# Side-chain replacements in a minibinder against a RelE/ParE family toxin

A tryptophan projected from one helix of the target, flanked by arginines, in a site that extended across a second helix and the edge of a strand. The target was a type II toxin-antitoxin system RelE/ParE family toxin from Verrucomicrobiota, and the binder was a 92-residue miniprotein.

Target sequence: MKIVWSSEARRALRAIWRFIAQDSEFYATRMVGRIVERVEHASLAPAQGHAVHEYPEEPLREIHESPYRIVYRHTEEEFQVITIVHFKQRLGRRRLKS

Starting binder sequence: SERVRVIRNPDGSFTLNVETDDPEEVLEALRRAFENDGMTFIQAAEALRRWGAGRGLSEDEIDFIALVARLDLDDEARARAAAILAEAQRRR

Computed backbone of the complex, before any changes:
Amino acid sequence: MKIVWSSEARRALRAIWRFIAQDSEFYATRMVGRIVERVEHASLAPAQGHAVHEYPEEPLREIHESPYRIVYRHTEEEFQVITIVHFKQRLGRRRLKS
Amino acid sequence: SERVRVIRNPDGSFTLNVETDDPEEVLEALRRAFENDGMTFIQAAEALRRWGAGRGLSEDEIDFIALVARLDLDDEARARAAAILAEAQRRR
């Protein structure tokens, strides 16, 4: 299954990397690498993710790589990463675009 | 002819063939493999690990290079990844 990273998901990853890298590029690399690996692993069984409680009517699912929620949707052909948010962040509807 | 090639092997892994001393060509070749050939981060890290055997690349440096090529982090991160690659290119 092809993995597609939306422009918002890429922006979110860069923001996470820069935030952690202020203290440790080592930990920033490890954290972002764990998120990317989690996505690659999840793409093998995309139906096993959880419902996104904020938008139950949207065809959105989520998986976790603590402390991050990885929000995605999928078709038969694509695993589409929509955004990534910290557990304590609000998932605003603007993040569901791009 | 191409001075850097990222080749999909029959088993689905990738091989990195580098015939340049320019680390930016390596980063660009990796970026294209992500976009055009469906290479995953895990596959890129493994290709870099095999290429980097005997060149002094640590697992963290391998992951960092793969992330820089996969994502457009920032200019300082890219410059550092290029410096790590340039040093590895000189060790063979």

All structures and binding changes described here were computational predictions, not experimental observations. Each step was made on the best design so far, called the parent, and compared with it.

## Step 1: D to S at position 74

D74, in a binder loop, only grazed the target's W17 and R18. The binder bearing serine was predicted to engage the target less tightly than the parent. S74 made no lasting contact, and losing a negative charge near R18 may have been the cost.

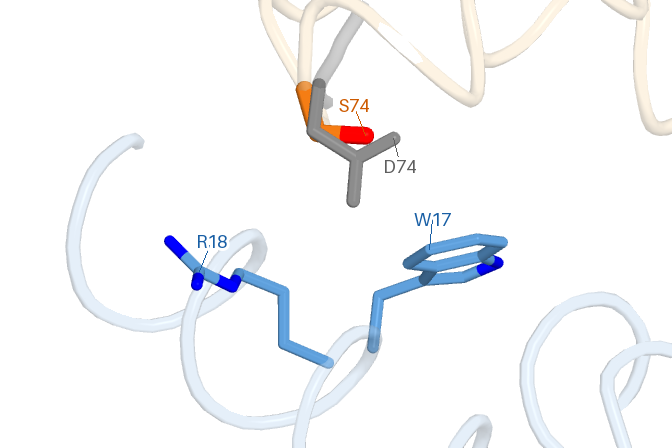
D to S at position 74 beside W17 and R18, with the old side chain gray, the new one orange and target residues blue. Throughout, dashed lines are the polar contacts of just the one model drawn; the text counts only contacts that most of the models share.

## Step 2: T to K at position 40, R to D at position 80

The binder's loop residue T40 rested against the target's E40, while R80, in helix 4, formed a salt bridge with the target's E25. Much weaker binding was computed for the pair, and no reliable bound arrangement emerged. Aspartate may have repelled E25, but neither replacement was tested alone.

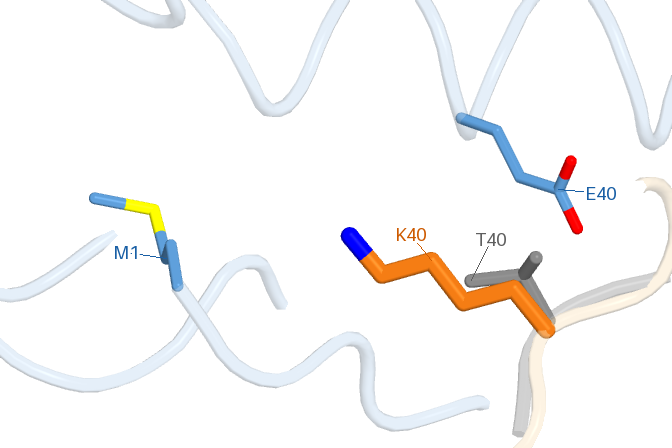
T to K at position 40, with the target's M1 and E40.

## Step 3: L to I at position 67

L67, in binder helix 3, lay against the target's T29, V32 and G33. With isoleucine, predicted binding weakened. I67 kept T29 and V32 but left G33, and the binder's R70 lost its backbone hydrogen bond to the target's R10. A side chain branching so near the backbone probably fitted this surface less well.

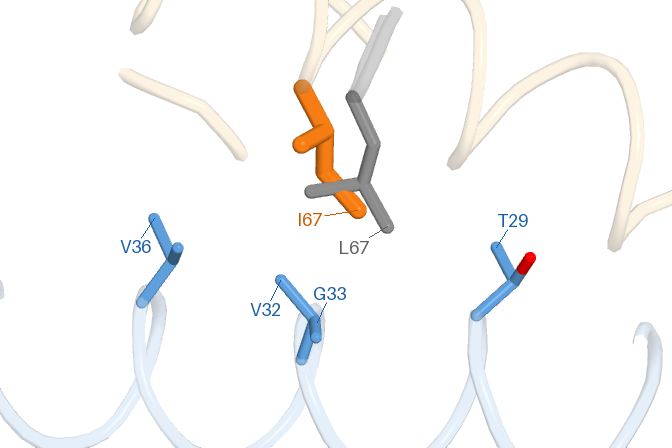
L to I at position 67, with the target's T29, V32, G33 and V36.

## Step 4: D to I at position 74

The binder's D74 lay at the fringe of the target's W17 and R18. The isoleucine variant was predicted to bind less tightly than the parent. I74 settled against W17, but the binder's L73 lost its hold there, and polar contacts shifted elsewhere. As with serine, the missing charge may have mattered.

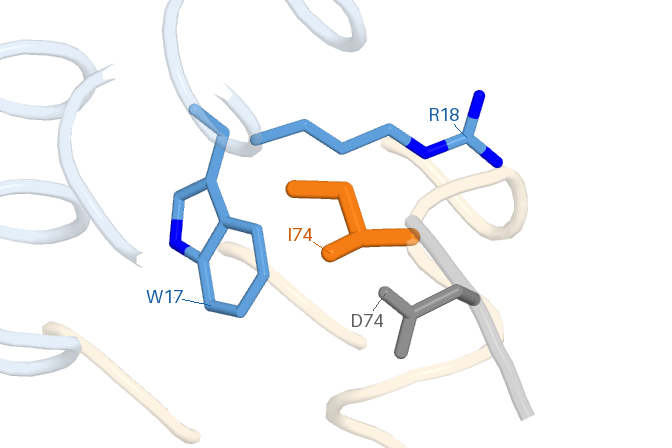
D to I at position 74, with the target's W17 and R18.

## Step 5: L to F at position 67, D to N at position 72

The binder's L67 covered the target's T29, V32 and G33, and its loop residue D72 brushed the target's R14. The computation gave far weaker binding, with no trustworthy placement of the binder. Crowding by the ring or loss of the charge could have been responsible.

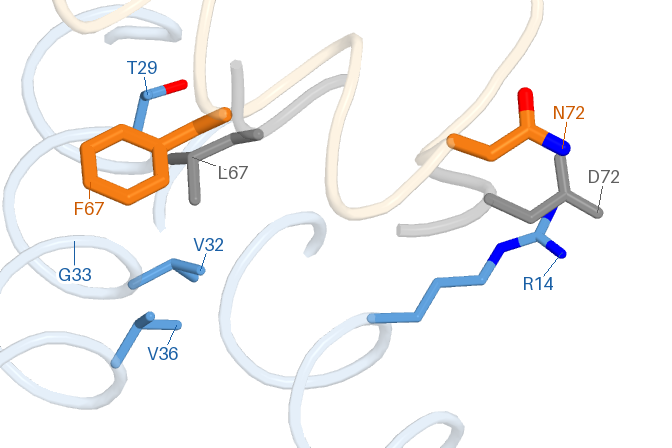
L to F at position 67 and D to N at position 72, with the target's R14, T29, V32, G33 and V36.

## Step 6: D to L at position 72

The binder's D72 had only marginal contact with the target's R14. With leucine, predicted binding weakened sharply. L72 remained just as marginal, and neighbouring binder residues even gained contacts, so the contacts did not explain the loss. Aspartate may have shaped the loop or complemented the nearby arginine.

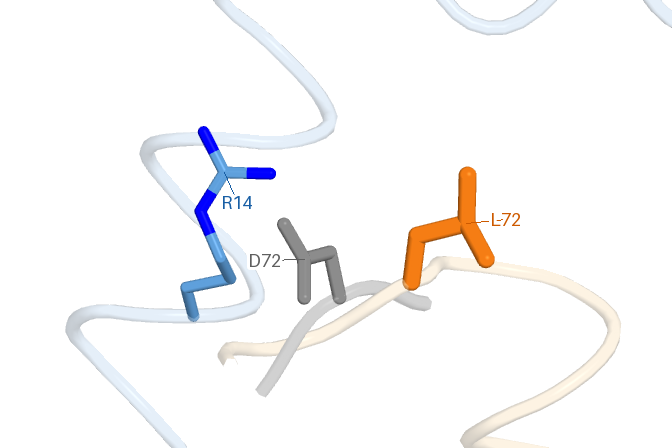
D to L at position 72, with the target's R14.

## Step 7: R to Y at position 80

The binder's R80 was paired with the target's E25. The design bearing tyrosine was predicted to hold the target far less tightly than the parent. Y80 scarcely reached E25, and its bulky ring was probably ill suited to this charged spot.

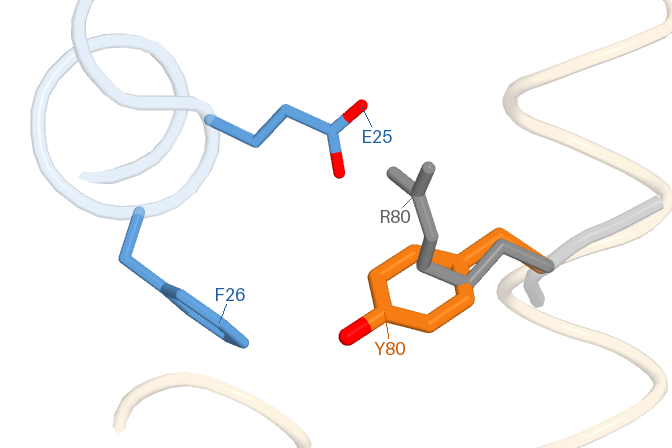
R to Y at position 80, with the target's E25 and F26.

## Step 8: A to I at position 77

A77, in binder helix 4, lightly touched the target's W17. Computed binding was essentially unaltered by isoleucine, and the parent was retained. I77 leaned on the target's W17 and R18, but other contacts were exchanged, including loss of the backbone hydrogen bond from the binder's I42 to the target's E40. Gains and losses apparently cancelled.

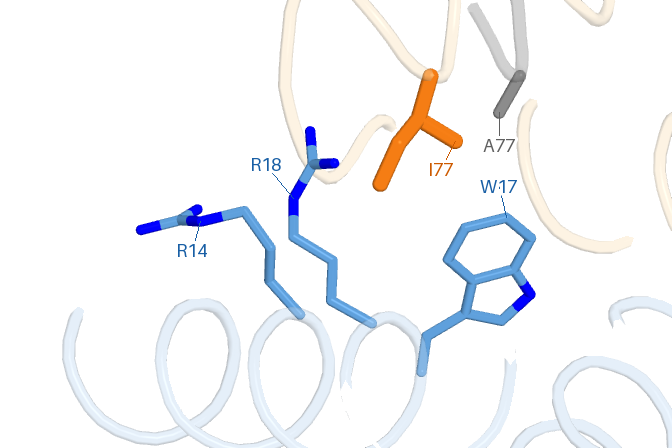
A to I at position 77, with the target's R14, W17 and R18.

## Step 9: I to T at position 42

I42, in binder helix 2, lay against the target's E37 and hydrogen-bonded through the backbone to the target's E40. With threonine, predicted binding held about steady, and the parent stood. T42 kept the backbone bond and traded the E37 contact for further hydrogen bonding to E40, seemingly an even exchange.

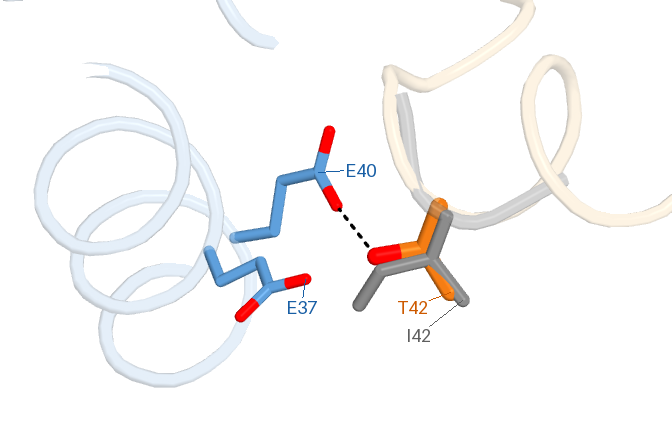
I to T at position 42, with the target's E37 and E40.

## Step 10: A to K at position 45

A45, also in binder helix 2, had no consistent contact with the target. The binder bearing lysine was predicted to engage the target more tightly and became the parent. K45 formed a salt bridge with the target's E37, which alanine could neither reach nor complement. This evidently outweighed the loss of contacts from the binder's L67 and R70 to the target's G33 and R10, respectively.

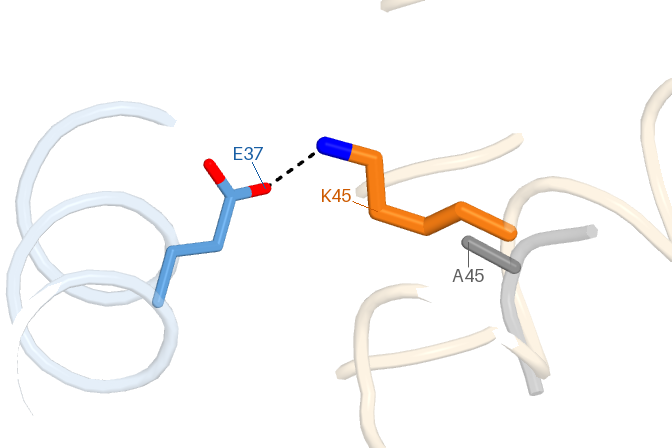
A to K at position 45, with the target's E37.

## Step 11: R to N at position 80

In the new parent, R80 still bridged to the target's E25. Roughly unchanged binding was computed for asparagine, which was not adopted. N80 hardly met E25, and the binder's E76 now sat near that like charge. The salt bridge thus seemed dispensable here, given a small polar substitute.

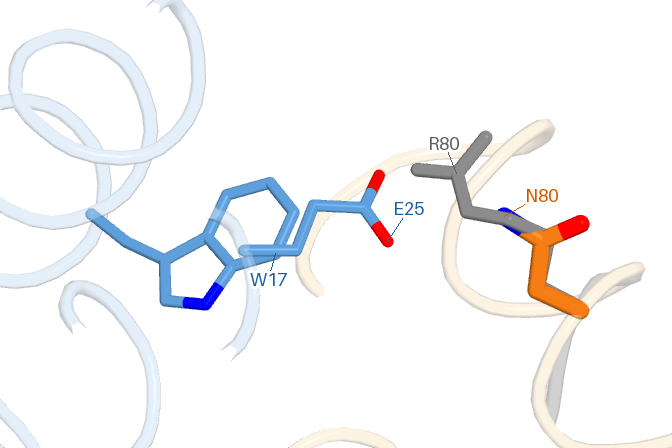
R to N at position 80, with the target's W17 and E25.

## Step 12: R to I at position 80

This replacement again concerned the binder's ion pair with the target's E25. With isoleucine, predicted binding weakened. The contacts resembled those of asparagine, with E25 only skimmed and the binder's E76 close to it. The difference more likely came from setting a nonpolar group beside a carboxylate.

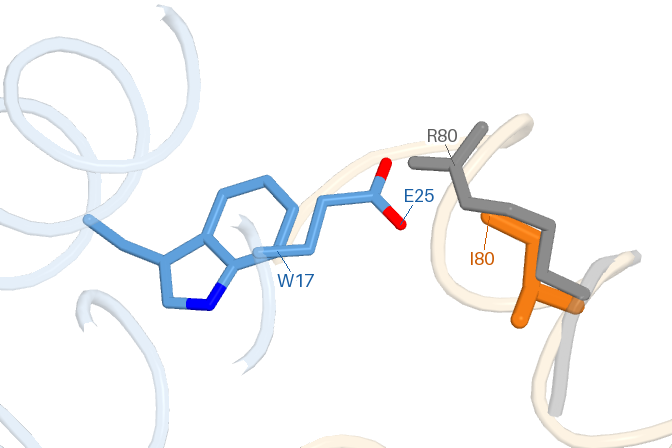
R to I at position 80, with the target's W17 and E25.

## Step 13: F to I at position 64

F64, in binder helix 3, made glancing contact with the target's W17, E25 and T29. The isoleucine variant was predicted to bind about as tightly as the parent and was set aside. I64 nestled against T29, while the binder's L67 and A77 met the target's G33 and W17, respectively. The aromatic ring appeared unnecessary.

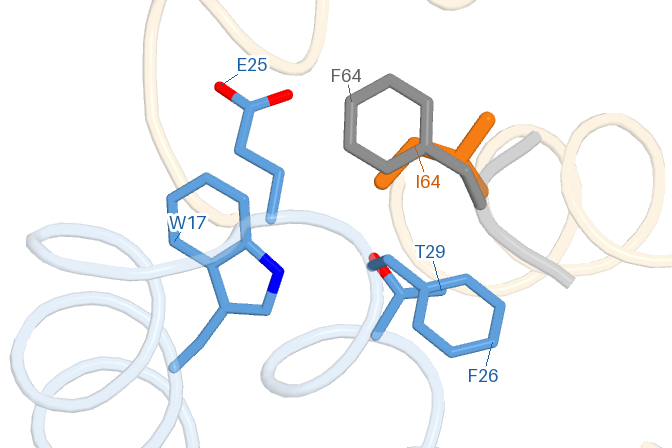
F to I at position 64, with the target's W17, E25, F26 and T29.

## Step 14: R to K at position 80

The binder's R80 supplied the positive partner for the target's E25. The computation showed about the same binding for lysine, so arginine stayed. K80 preserved the salt bridge, as expected of another long, flexible cation.

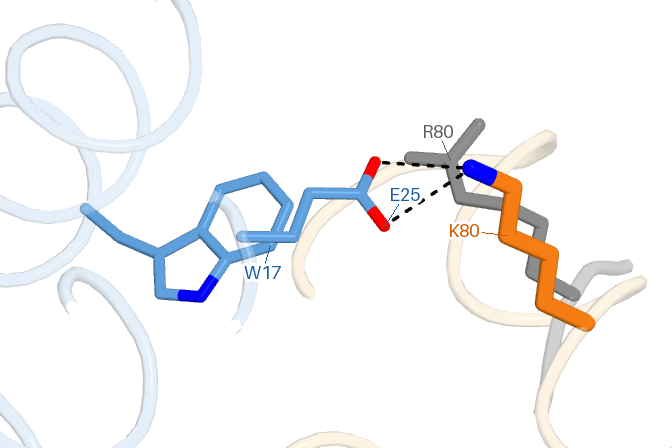
R to K at position 80, with the target's W17 and E25.

## Step 15: L to K at position 73

The binder's loop residue L73 rested on the target's W17 and made a backbone hydrogen bond to the target's R18. With lysine, predicted binding fell steeply. K73 lost that bond and kept only a faint contact with W17. The replacement probably both uncovered the indole ring and brought positive charge among the target's arginines.

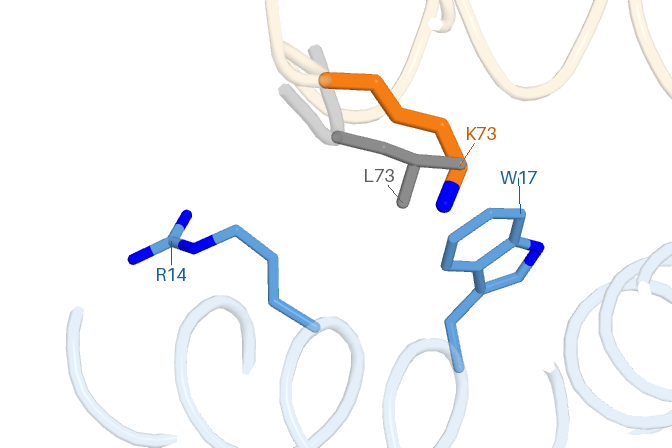
L to K at position 73, with the target's R14 and W17.

## Step 16: R to Y at position 80

Tyrosine was now tried in the K45 parent, where R80 paired with the target's E25. This binder was predicted to engage the target less tightly than the parent. Y80 found no stable contact, again suggesting that a large, mostly nonpolar side chain did not suit the position.

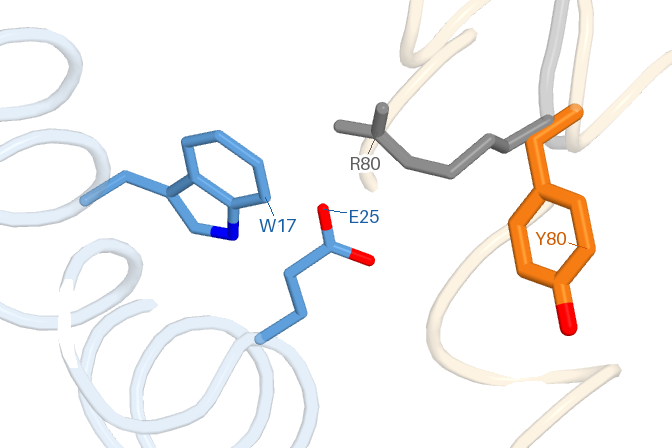
R to Y at position 80, with the target's W17 and E25.

## Step 17: D to A at position 63, R to Q at position 92

D63, in binder helix 3, skimmed the target's T29, and the C-terminal R92 had no persistent contact. Tighter binding was computed for the pair, and both were carried forward. Neither new residue added a contact. Elsewhere, the binder's L67 regained the target's G33, A77 met the target's W17, and D72 made a backbone hydrogen bond to the target's R14. The binder may have seated better, but neither replacement could be credited individually.

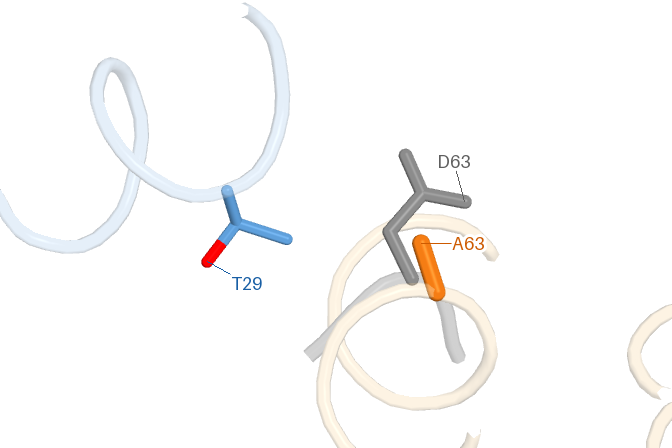
D to A at position 63, with the target's T29.

## Step 18: L to V at position 67, L to Y at position 73

The binder's L67 lay across the target's T29, V32 and G33, and L73 covered the target's W17. With both replaced, predicted binding weakened greatly. Of those partners V67 kept only V32, Y73 moved from W17 to the target's R14, and the loop's backbone hydrogen bonds to R14 disappeared. Either change could have disturbed the fit.

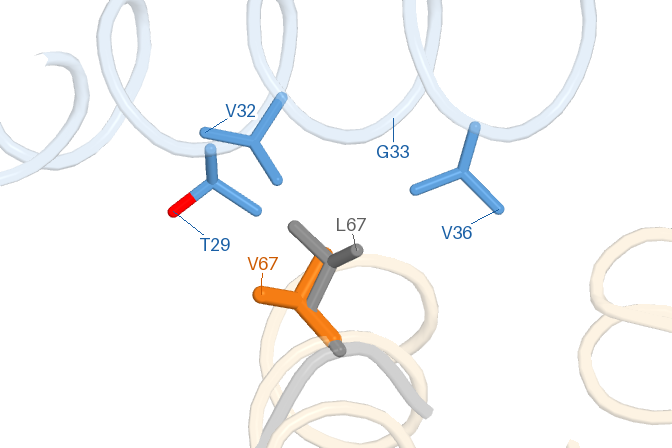
L to V at position 67, with the target's T29, V32, G33 and V36.

## Step 19: R to F at position 70

R70, in binder helix 3, only just reached the target's I3 and W5. The binder bearing phenylalanine was predicted to engage the target more tightly and replaced the parent. F70 sat against the target's W5 and V36, with a backbone hydrogen bond to its R10, and the binder's L71 closed onto the target's R10 and R14. The ring probably suited this hydrophobic patch better than a cation near R10 had.

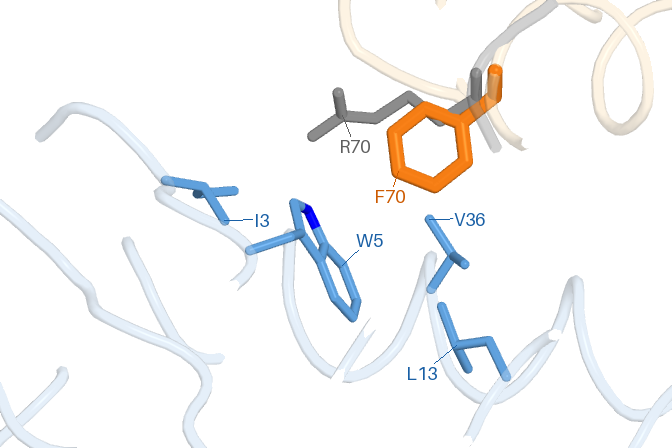
R to F at position 70, with the target's I3, W5, L13 and V36.

## The final design

The best design combined A to K at position 45, D to A at position 63, R to F at position 70 and R to Q at position 92. It was predicted to bind far more tightly than the starting design, with a confidently modelled interface.

Final binder sequence: SERVRVIRNPDGSFTLNVETDDPEEVLEALRRAFENDGMTFIQAKEALRRWGAGRGLSEDEIAFIALVAFLDLDDEARARAAAILAEAQRRQ

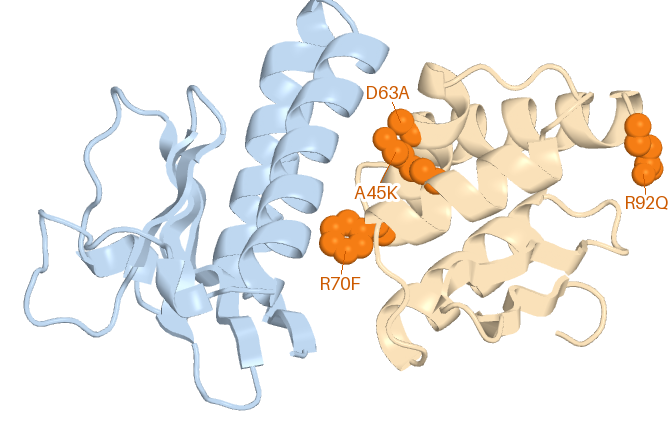
The final complex, with the target pale blue, the binder pale orange and side chains differing from the start as orange spheres.

## What the target wanted from a binder

The predictions favored a hydrophobic core of binder residues: phenylalanine at 70 against the target's W5 and V36, leucine at 67 against T29 and V32, and leucine at 73 against W17. The binder's F41 covered the target's G33, V36 and E37, and its L71 met R10, L13 and R14, although neither was varied.

Around this core, the predictions favored charge complementarity, with lysine at binder position 45 opposite the target's E37 and aspartates at 72 and 74 near its arginines. In the final model the binder's D60 also paired with the target's R30, and backbone hydrogen bonds at binder positions 41 and 42 held the target's E40. Position 80, facing the target's E25, accepted arginine, lysine or asparagine, while 42, 64 and 77 each tolerated the one alternative tried.

The changes to avoid, by these predictions, were branching near the backbone at binder position 67, positive charge at 73, loss of either loop aspartate, and aromatic or nonpolar side chains at 80. Added contact alone did not ensure tighter predicted binding.